A glutamate flanked by arginines on one helix was the most distinctive residue of this site. The target was a VRR-NUC domain-containing protein from Bacillota, and the binder was an antibody Fv. Its light chain (LC) lay mainly against that arginine-rich helix, and its heavy chain (HC) against a more acidic helix near the C terminus. Every structure and outcome here was computed, and none was measured.

Target sequence: MRESTLERRLEREVRRLGGKAPKWVSPGNRGVPDRLVILPGGRTVYVELKAPGKPLQPLQRKWAKTLQELGHEVYKIDSNDDIDRFIAEVSGKAGDAR

Starting Fv: VH: QVQLQESGPGLVKPSETLSLTCTVSGFSINESLWHWVRQAPGKGLEWLGVIFGFGITSYNTPFTSRLTISVDTSKNQFSLKLSSVTAADTAVYYCARIYDGTLAHWGQGTLVTVSS VL: EIVLTQSPDFQSVTPKEKVTITCRASQSDDAQVHWYQQKPDQSPKLLIKHDSELLSGIPSRFSGSGSGTDFTLTINSLEAEDAATYYCQQQDVISGTFGQGTKLEIK

The predicted pose of the binder on its target:
Amino acid sequence: MRESTLERRLEREVRRLGGKAPKWVSPGNRGVPDRLVILPGGRTVYVELKAPGKPLQPLQRKWAKTLQELGHEVYKIDSNDDIDRFIAEVSGKAGDAR
Amino acid sequence: QVQLQESGPGLVKPSETLSLTCTVSGFSINESLWHWVRQAPGKGLEWLGVIFGFGITSYNTPFTSRLTISVDTSKNQFSLKLSSVTAADTAVYYCARIYDGTLAHWGQGTLVTVSS
Amino acid sequence: EIVLTQSPDFQSVTPKEKVTITCRASQSDDAQVHWYQQKPDQSPKLLIKHDSELLSGIPSRFSGSGSGTDFTLTINSLEAEDAATYYCQQQDVISGTFGQGTKLEIK
């Protein structure tokens, strides 16, 4: 399965929740997560998409750790099952992504 | 291997509540999303709703006022209740599990007839 | 709401013929289509996922194609055992929709 297929699915699923999943870049800051997932109710979540089985690069791991230490949610998605879990968690009343 | 088995009364009276249970074996119910689909005699498949193991649900729009899907993690089961049934709710009811974005695992189905 | 419309609703077919079933989505949402086969008194069986990925154990005479709003299931040389009802489907995490079905019978 290709990363672009997962990207298209993530965008579609987030749109069905009333959100947006734009790509974002930070010039001068390599390794930021690929996507901001912006949801109704003021919730923003960081997502790193990878082809199946591909690990996060060192800079990506450092950014994920930094964002988490600052209290932000960061997810790695490399499969359709990961998308299923992610969407269920962010759509639910009982979701706790800490 | 994941196995799903529907169970419940095969006959329900109009205006009463249809209640079915799906027993899951070979997989933890908390680790996936679980679906109900039905099929009226001679008709097509109709998606009813889904539950995730934490109790998060989503229902097909026509059923939002009548349908409740719940999970019992201690029994590794999830259930369907459909209130205020009519003859139009006569169908084979299937439980199913999502895998790789598809409904890859199905129960064998159970016929529920709504009749006086 | 996306509606999936299959064509034809019913077709009587001769063995060894090529059969084409179409599925049209009411709008494009970059969603992929999955195909299920259902024989009488049986649960649906997943044949093809993600437009064109044939599941293990499914005969190579089955193939899927399409994108956007138009999707096709093809049986290149029909066999008697292929008499069944075929459904296209799109499945999101919180919603799902099936086409109305296409019934194939053997002449």

Residues were numbered sequentially along each chain, not by an antibody scheme. Each mutant was made from, and compared with, the best design so far, called the parent sequence.

## Mutant 1

HC I56R + LC D92R was predicted to be strongly harmful. HC I56 in CDR-H2 had rested on target G92, while LC D92 in CDR-L3 had formed salt bridges with target R12 and R16, close to the like charge of E13. The mutant could not be placed reliably. An arginine facing two target arginines suggested repulsion, although the two edits could not be separated.

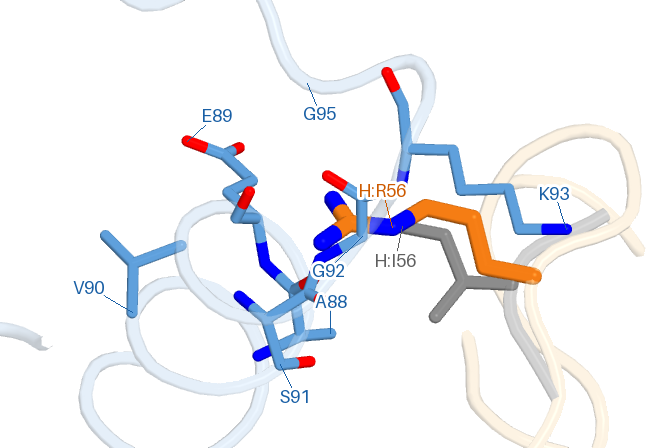
HC I56R laid onto the parent's pose near target S91, G92 and K93, with the old side chain gray, the new one orange and target residues blue. The close-ups each come from a single predicted structure, whose polar contacts are dashed; the description keeps to bonds found in a majority of the models.

## Mutant 2

HC E31G + LC V93L was predicted to be highly deleterious. HC E31 in CDR-H1 had made a backbone hydrogen bond to target R85. LC V93 in CDR-L3 had made one to target E13 and packed against E13, D84 and I87, spanning both helices. No dependable complex emerged. Leucine may have crowded that space, or glycine may have loosened CDR-H1.

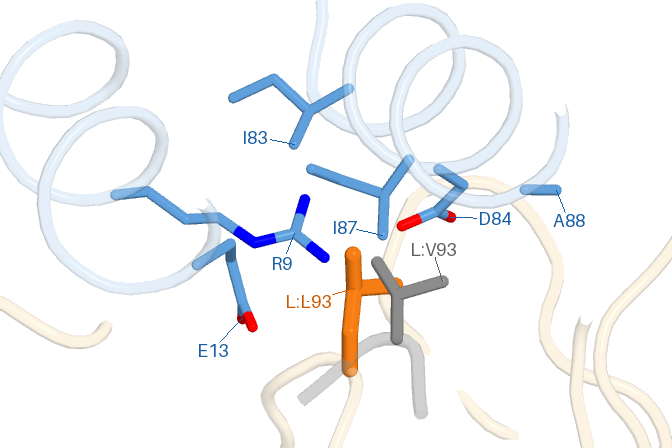
LC V93L among target E13, D84 and I87.

## Mutant 3

For HC I98N + LC V93Y, the predicted effect was severely harmful. HC I98 in CDR-H3 had only grazed target D84, whereas LC V93 had been tucked between the helices. The new contacts were uncertain, but a tyrosine ring probably needed more room than the valine site offered.

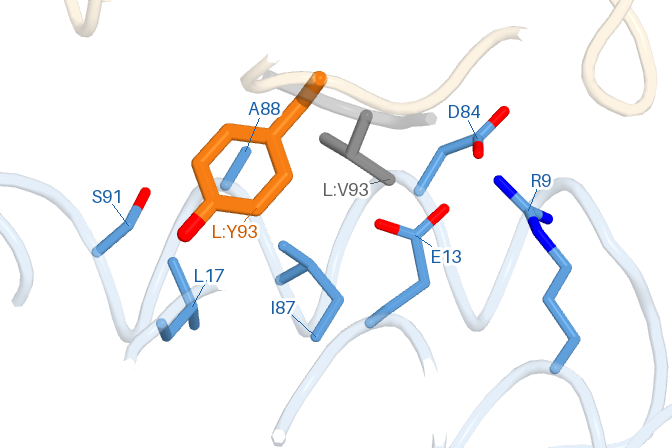
LC V93Y laid onto the parent's pose, with target E13, L17, D84 and I87.

## Mutant 4

The pair HC E31D + HC S58D was predicted to be very deleterious. HC E31 had bonded to target R85 through the backbone, and HC S58 in CDR-H2 had held no lasting contact. The mutant's position on the target was unresolved, and the old contacts did not explain so large a loss.

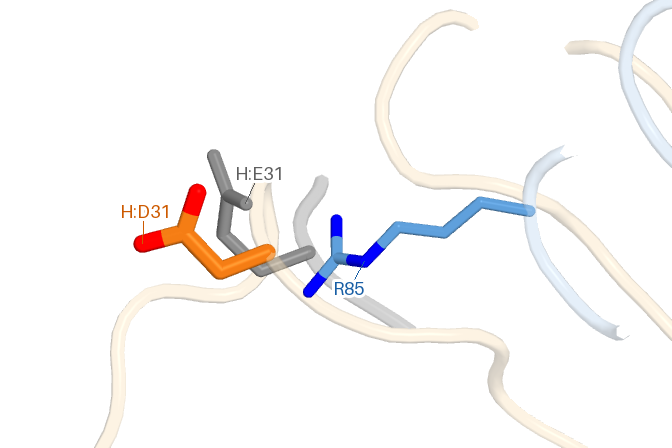
HC E31D beside target R85.

## Mutant 5

Together, HC G101R + LC S95G were predicted to be strongly harmful. HC G101 in CDR-H3 had brushed target R9, N80 and D84, and LC S95 in CDR-L3 had just reached target R16. No trustworthy arrangement was found. A long, charged side chain may not have fitted in place of glycine, while losing the serine may have made CDR-L3 more mobile.

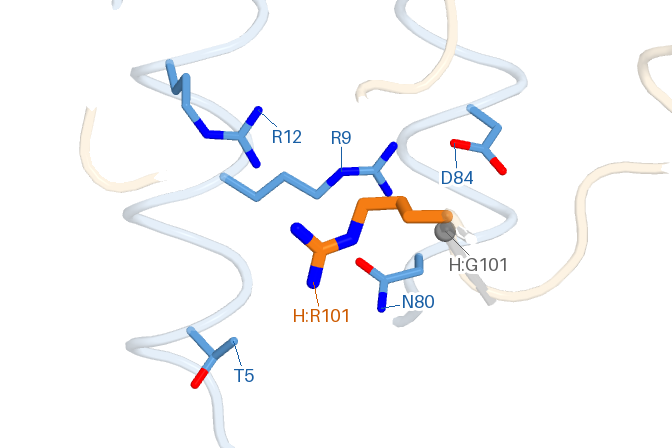
HC G101R laid onto the parent's pose near target R9, N80 and D84.

## Mutant 6

HC D100G + HC G101L, adjacent edits in CDR-H3, were predicted to be severely deleterious. HC D100 had hydrogen-bonded to target N80 and made a backbone hydrogen bond to D81. Glycine removed its carboxylate, and leucine put hydrophobic bulk beside polar target residues. Either could have mattered, but the modelled complex was too uncertain to tell.

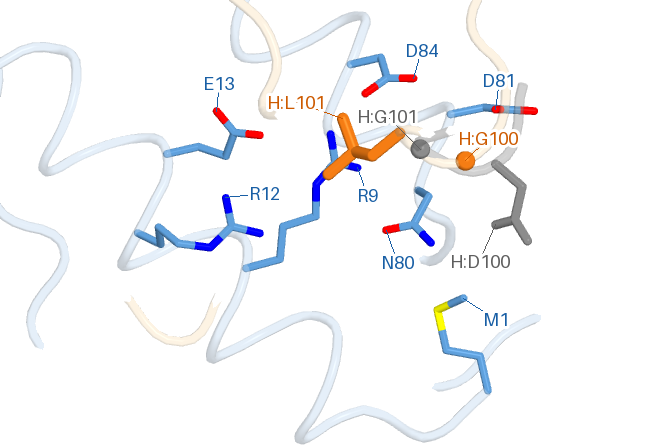
HC D100G + HC G101L laid onto the parent's pose, with target R9, N80, D81 and D84.

## Mutant 7

HC L33I + LC D92K was predicted to be very harmful. HC L33 in CDR-H1 had lain against target D84 and A88, and LC D92 had paired with target R12 and R16. Neither new side chain could be located with confidence. Lysine plausibly repelled the arginines, and isoleucine, which branches nearer the backbone than leucine, may have fitted the helix less well.

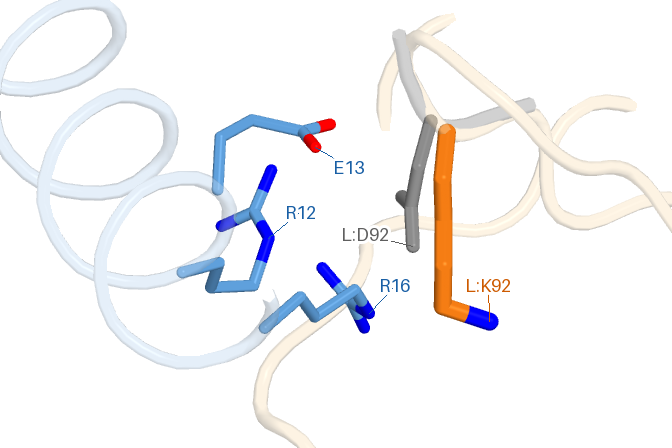
LC D92K facing target R12, E13 and R16.

## Mutant 8

In CDR-H2, HC F52Y + HC I56L was predicted to be harmful, though less so than the preceding mutants. HC F52 had covered target A88, and HC I56 had met target G92. Such small residues let a partner come close to the helix backbone, where even a conservative change of shape can matter. Without a settled pose, neither edit could be singled out.

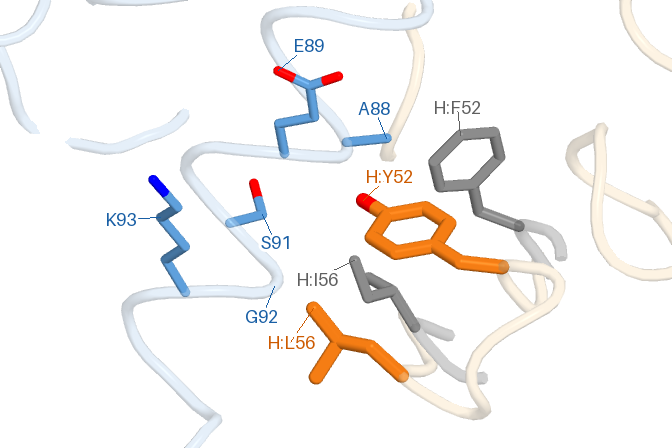
HC F52Y + HC I56L near target A88, E89 and G92.

## Mutant 9

The effect of HC E31R + LC V93I was predicted to be strongly deleterious. HC E31 had sat by target R85, where an arginine would face a like charge. Isoleucine kept the branching of LC V93 but added a carbon between target E13, D84 and I87. Repulsion and crowding were both possible, though no reliable structure supported either.

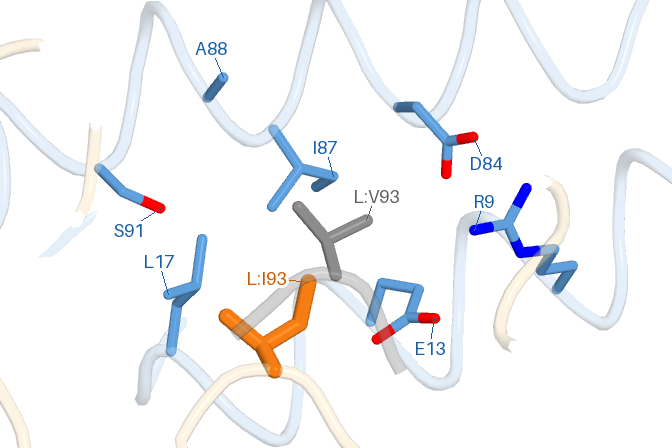
LC V93I with target E13, D84 and I87.

## Mutant 10

LC D92W + LC V93R was predicted to be highly harmful. These CDR-L3 neighbours had supplied salt bridges to target R12 and R16 and the packing between the helices. The mutant had no well-defined binding mode, perhaps because two much larger side chains kept the loop from seating.

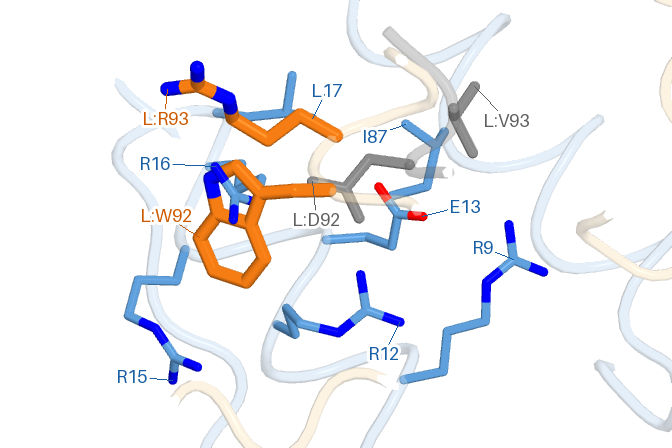
LC D92W + LC V93R laid onto the parent's pose, with target R12, E13, R16 and I87.

## Mutant 11

HC I56L + LC V93L was predicted to be severely deleterious. The old side chains had touched target G92 and the E13, D84 and I87 cluster, respectively, and the new contacts could not be established. Both edits preserved hydrophobic character, so shape was the likelier problem. Both mutants carrying LC V93L had now fared very badly, hinting at a tight size limit there.

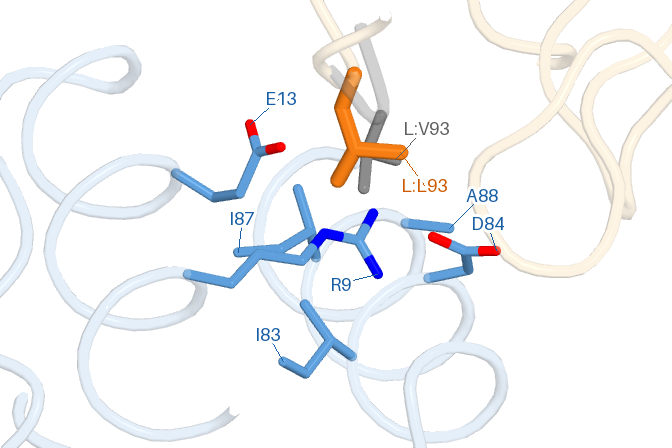
LC V93L near target R9, E13, D84 and I87.

## Mutant 12

HC F54R + LC D92E was predicted to be beneficial. LC E92 kept the salt bridges to target R12 and R16 and the packing against R16. It no longer pressed on target E13, although the two acids remained close. In CDR-H2, neither HC F54 nor R54 held a steady contact. Elsewhere, HC L33 shifted from target A88 to R85, and HC I56 left target G92.

The longer acid may have reached the arginines more comfortably, and HC R54 may have suited the acidic helix at a distance, but the contacts did not settle which mattered. Both edits were carried forward.

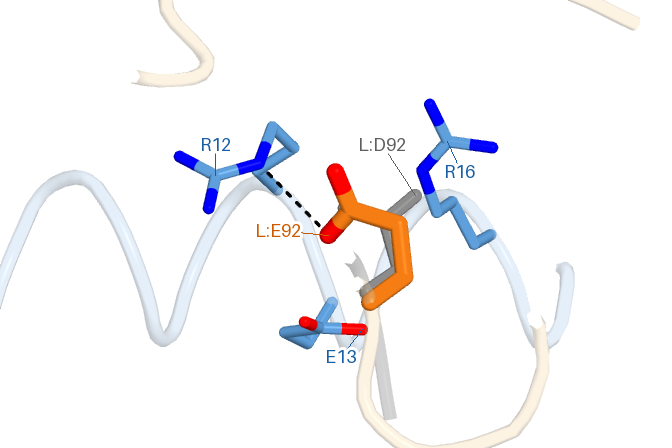
LC D92E beside target R12, E13 and R16.

## Mutant 13

HC F52L + LC I94L was predicted to be helpful. In the parent sequence, HC F52 had lain over target R85 and A88, whereas leucine met A88 and E89. LC I94 in CDR-L3 had only skimmed target L17 and S91, but LC L94 packed against target I87. That hydrophobic contact was a plausible source of the gain, though it was not isolated. HC I56 lost a contact with target A88, and LC D30 lost a backbone hydrogen bond to target R12. Both edits entered the parent sequence.

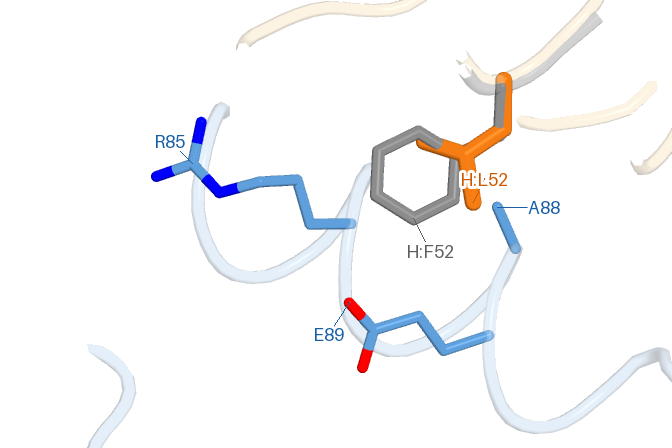
HC F52L against target R85, A88 and E89.

## Mutant 14

The combination HC L52Y + LC E92N was predicted to be beneficial. HC Y52 kept leucine's contacts with target A88 and E89, reached R85, and hydrogen-bonded to E89. LC N92 replaced a salt bridge to target R12 with a hydrogen bond and still leaned on R16, without placing a negative charge beside target E13.

Broader packing and relief of repulsion could each have contributed. HC Y52 had also appeared in mutant 8, so that loss presumably reflected the accompanying HC I56L or the earlier background. Both edits were kept.

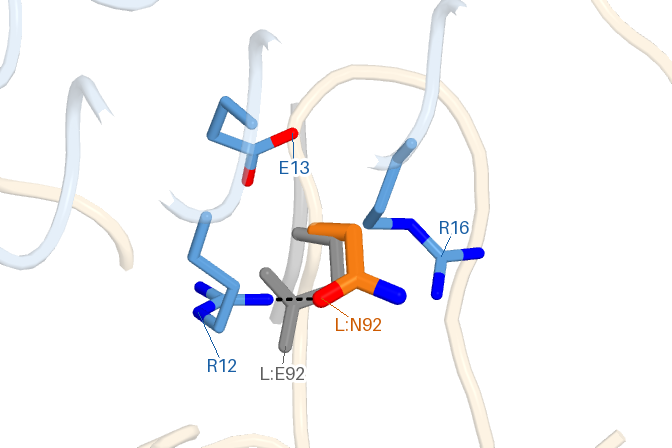
LC E92N with target R12, E13 and R16.

## Mutant 15

LC D29R + LC V93T was predicted to be neutral. LC D29 in CDR-L1 had formed a salt bridge with target R16, and the arginine found no steady partner. LC T93 retained the backbone bond to target E13 and the packing against D84 and I87, lost the packing against E13, and added hydrogen bonds to R9, E13 and D84. Threonine probably fitted because it is close to valine in size and shape, though a gain there could have masked a loss at LC 29. The parent sequence stayed unchanged.

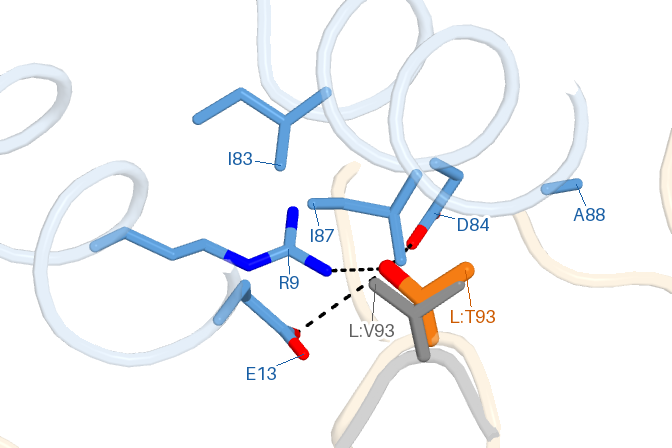
LC V93T among target R9, E13, D84 and I87.

## Mutant 16

HC L33N + LC S95I was predicted to be strongly harmful. HC L33 had packed against target D84 and R85, and in this parent sequence LC S95 had hydrogen-bonded to target R16. The mutant could not be positioned with any certainty. The edits made a packing residue polar and a hydrogen-bonding residue hydrophobic, so either could have caused the loss. Neither was kept.

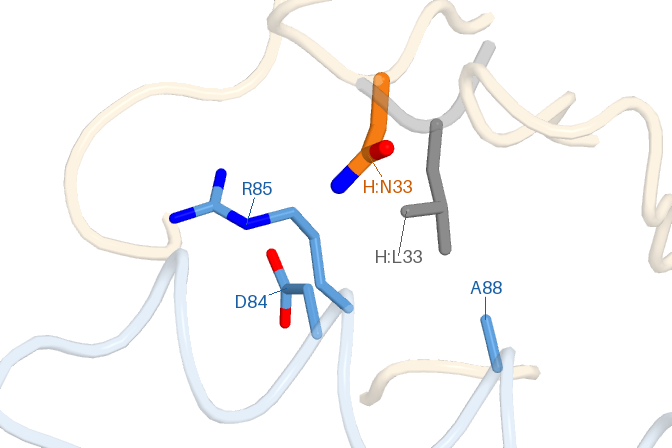
HC L33N near target D84, R85 and A88.

## Mutant 17

HC E31Q + LC A31S was predicted to be harmless, with no clear gain. HC Q31 kept the backbone hydrogen bond to target R85, suggesting that the negative charge was dispensable. In CDR-L1, LC S31 exchanged alanine's packing against target R12 for a hydrogen bond, apparently an even trade. The parent sequence was retained.

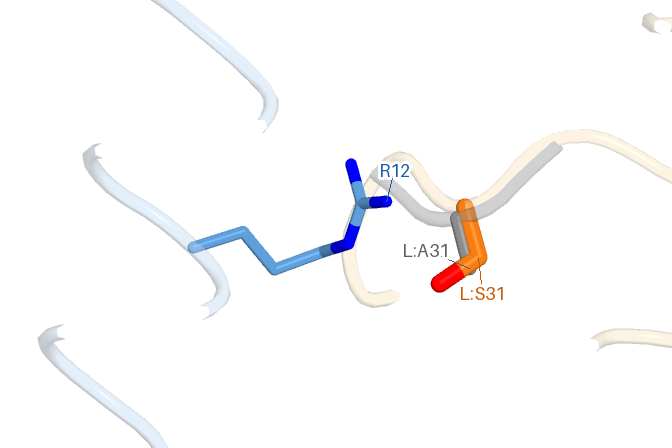
LC A31S beside target R12.

## The best design and what the target favored

Mutant 14 was the best design, predicted to be far better than the start. It differed from the starting Fv by HC F52Y + HC F54R + LC D92N + LC I94L, and its interface was modelled with confidence.

Final Fv: VH: QVQLQESGPGLVKPSETLSLTCTVSGFSINESLWHWVRQAPGKGLEWLGVIYGRGITSYNTPFTSRLTISVDTSKNQFSLKLSSVTAADTAVYYCARIYDGTLAHWGQGTLVTVSS VL: EIVLTQSPDFQSVTPKEKVTITCRASQSDDAQVHWYQQKPDQSPKLLIKHDSELLSGIPSRFSGSGSGTDFTLTINSLEAEDAATYYCQQQNVLSGTFGQGTKLEIK

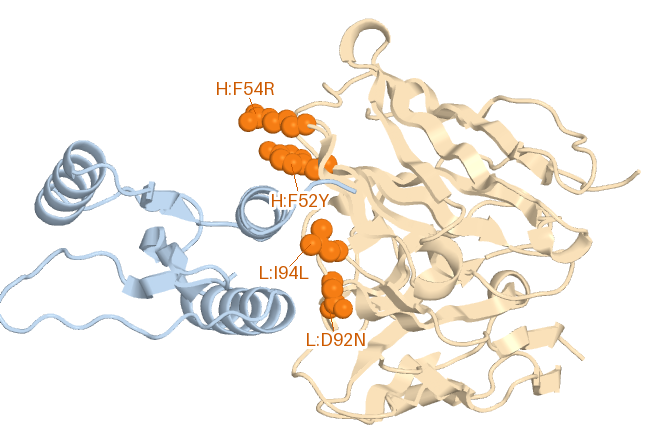
The whole final complex, with the target pale blue, the binder pale orange and the side chains that differ from the start as orange spheres.

Along the arginine-rich helix, the predictions favored polar side chains that engaged target R12 and R16 while accommodating E13. At LC 92, asparagine did so in the best design, and the acids were workable. LC D29 and S95 bonded to target R16, and either alanine or serine suited LC 31 beside target R12. Between the helices, the preference was for a small branched residue at LC 93, valine or threonine, with LC L94 against target I87.

Along the acidic helix, the favored design placed hydrophobic HC L33 against target D84 and R85, and HC Y52 across R85, A88 and E89. Target E89 accepted a hydrogen bond from that tyrosine and, in the final model, formed a salt bridge with HC R54. HC Y99 and D100 held the target N80 and D81 end, HC E31 kept its backbone bond to target R85, and HC I56 again met target G92.

Because edits always came in pairs, the cautions remained inferences. The predictions most consistently disfavored anything larger than valine or threonine at LC 93, and a positive charge or bulky ring at LC 92. On thinner evidence, they favored keeping HC L33, I56, D100 and G101, along with the hydroxyl of LC S95.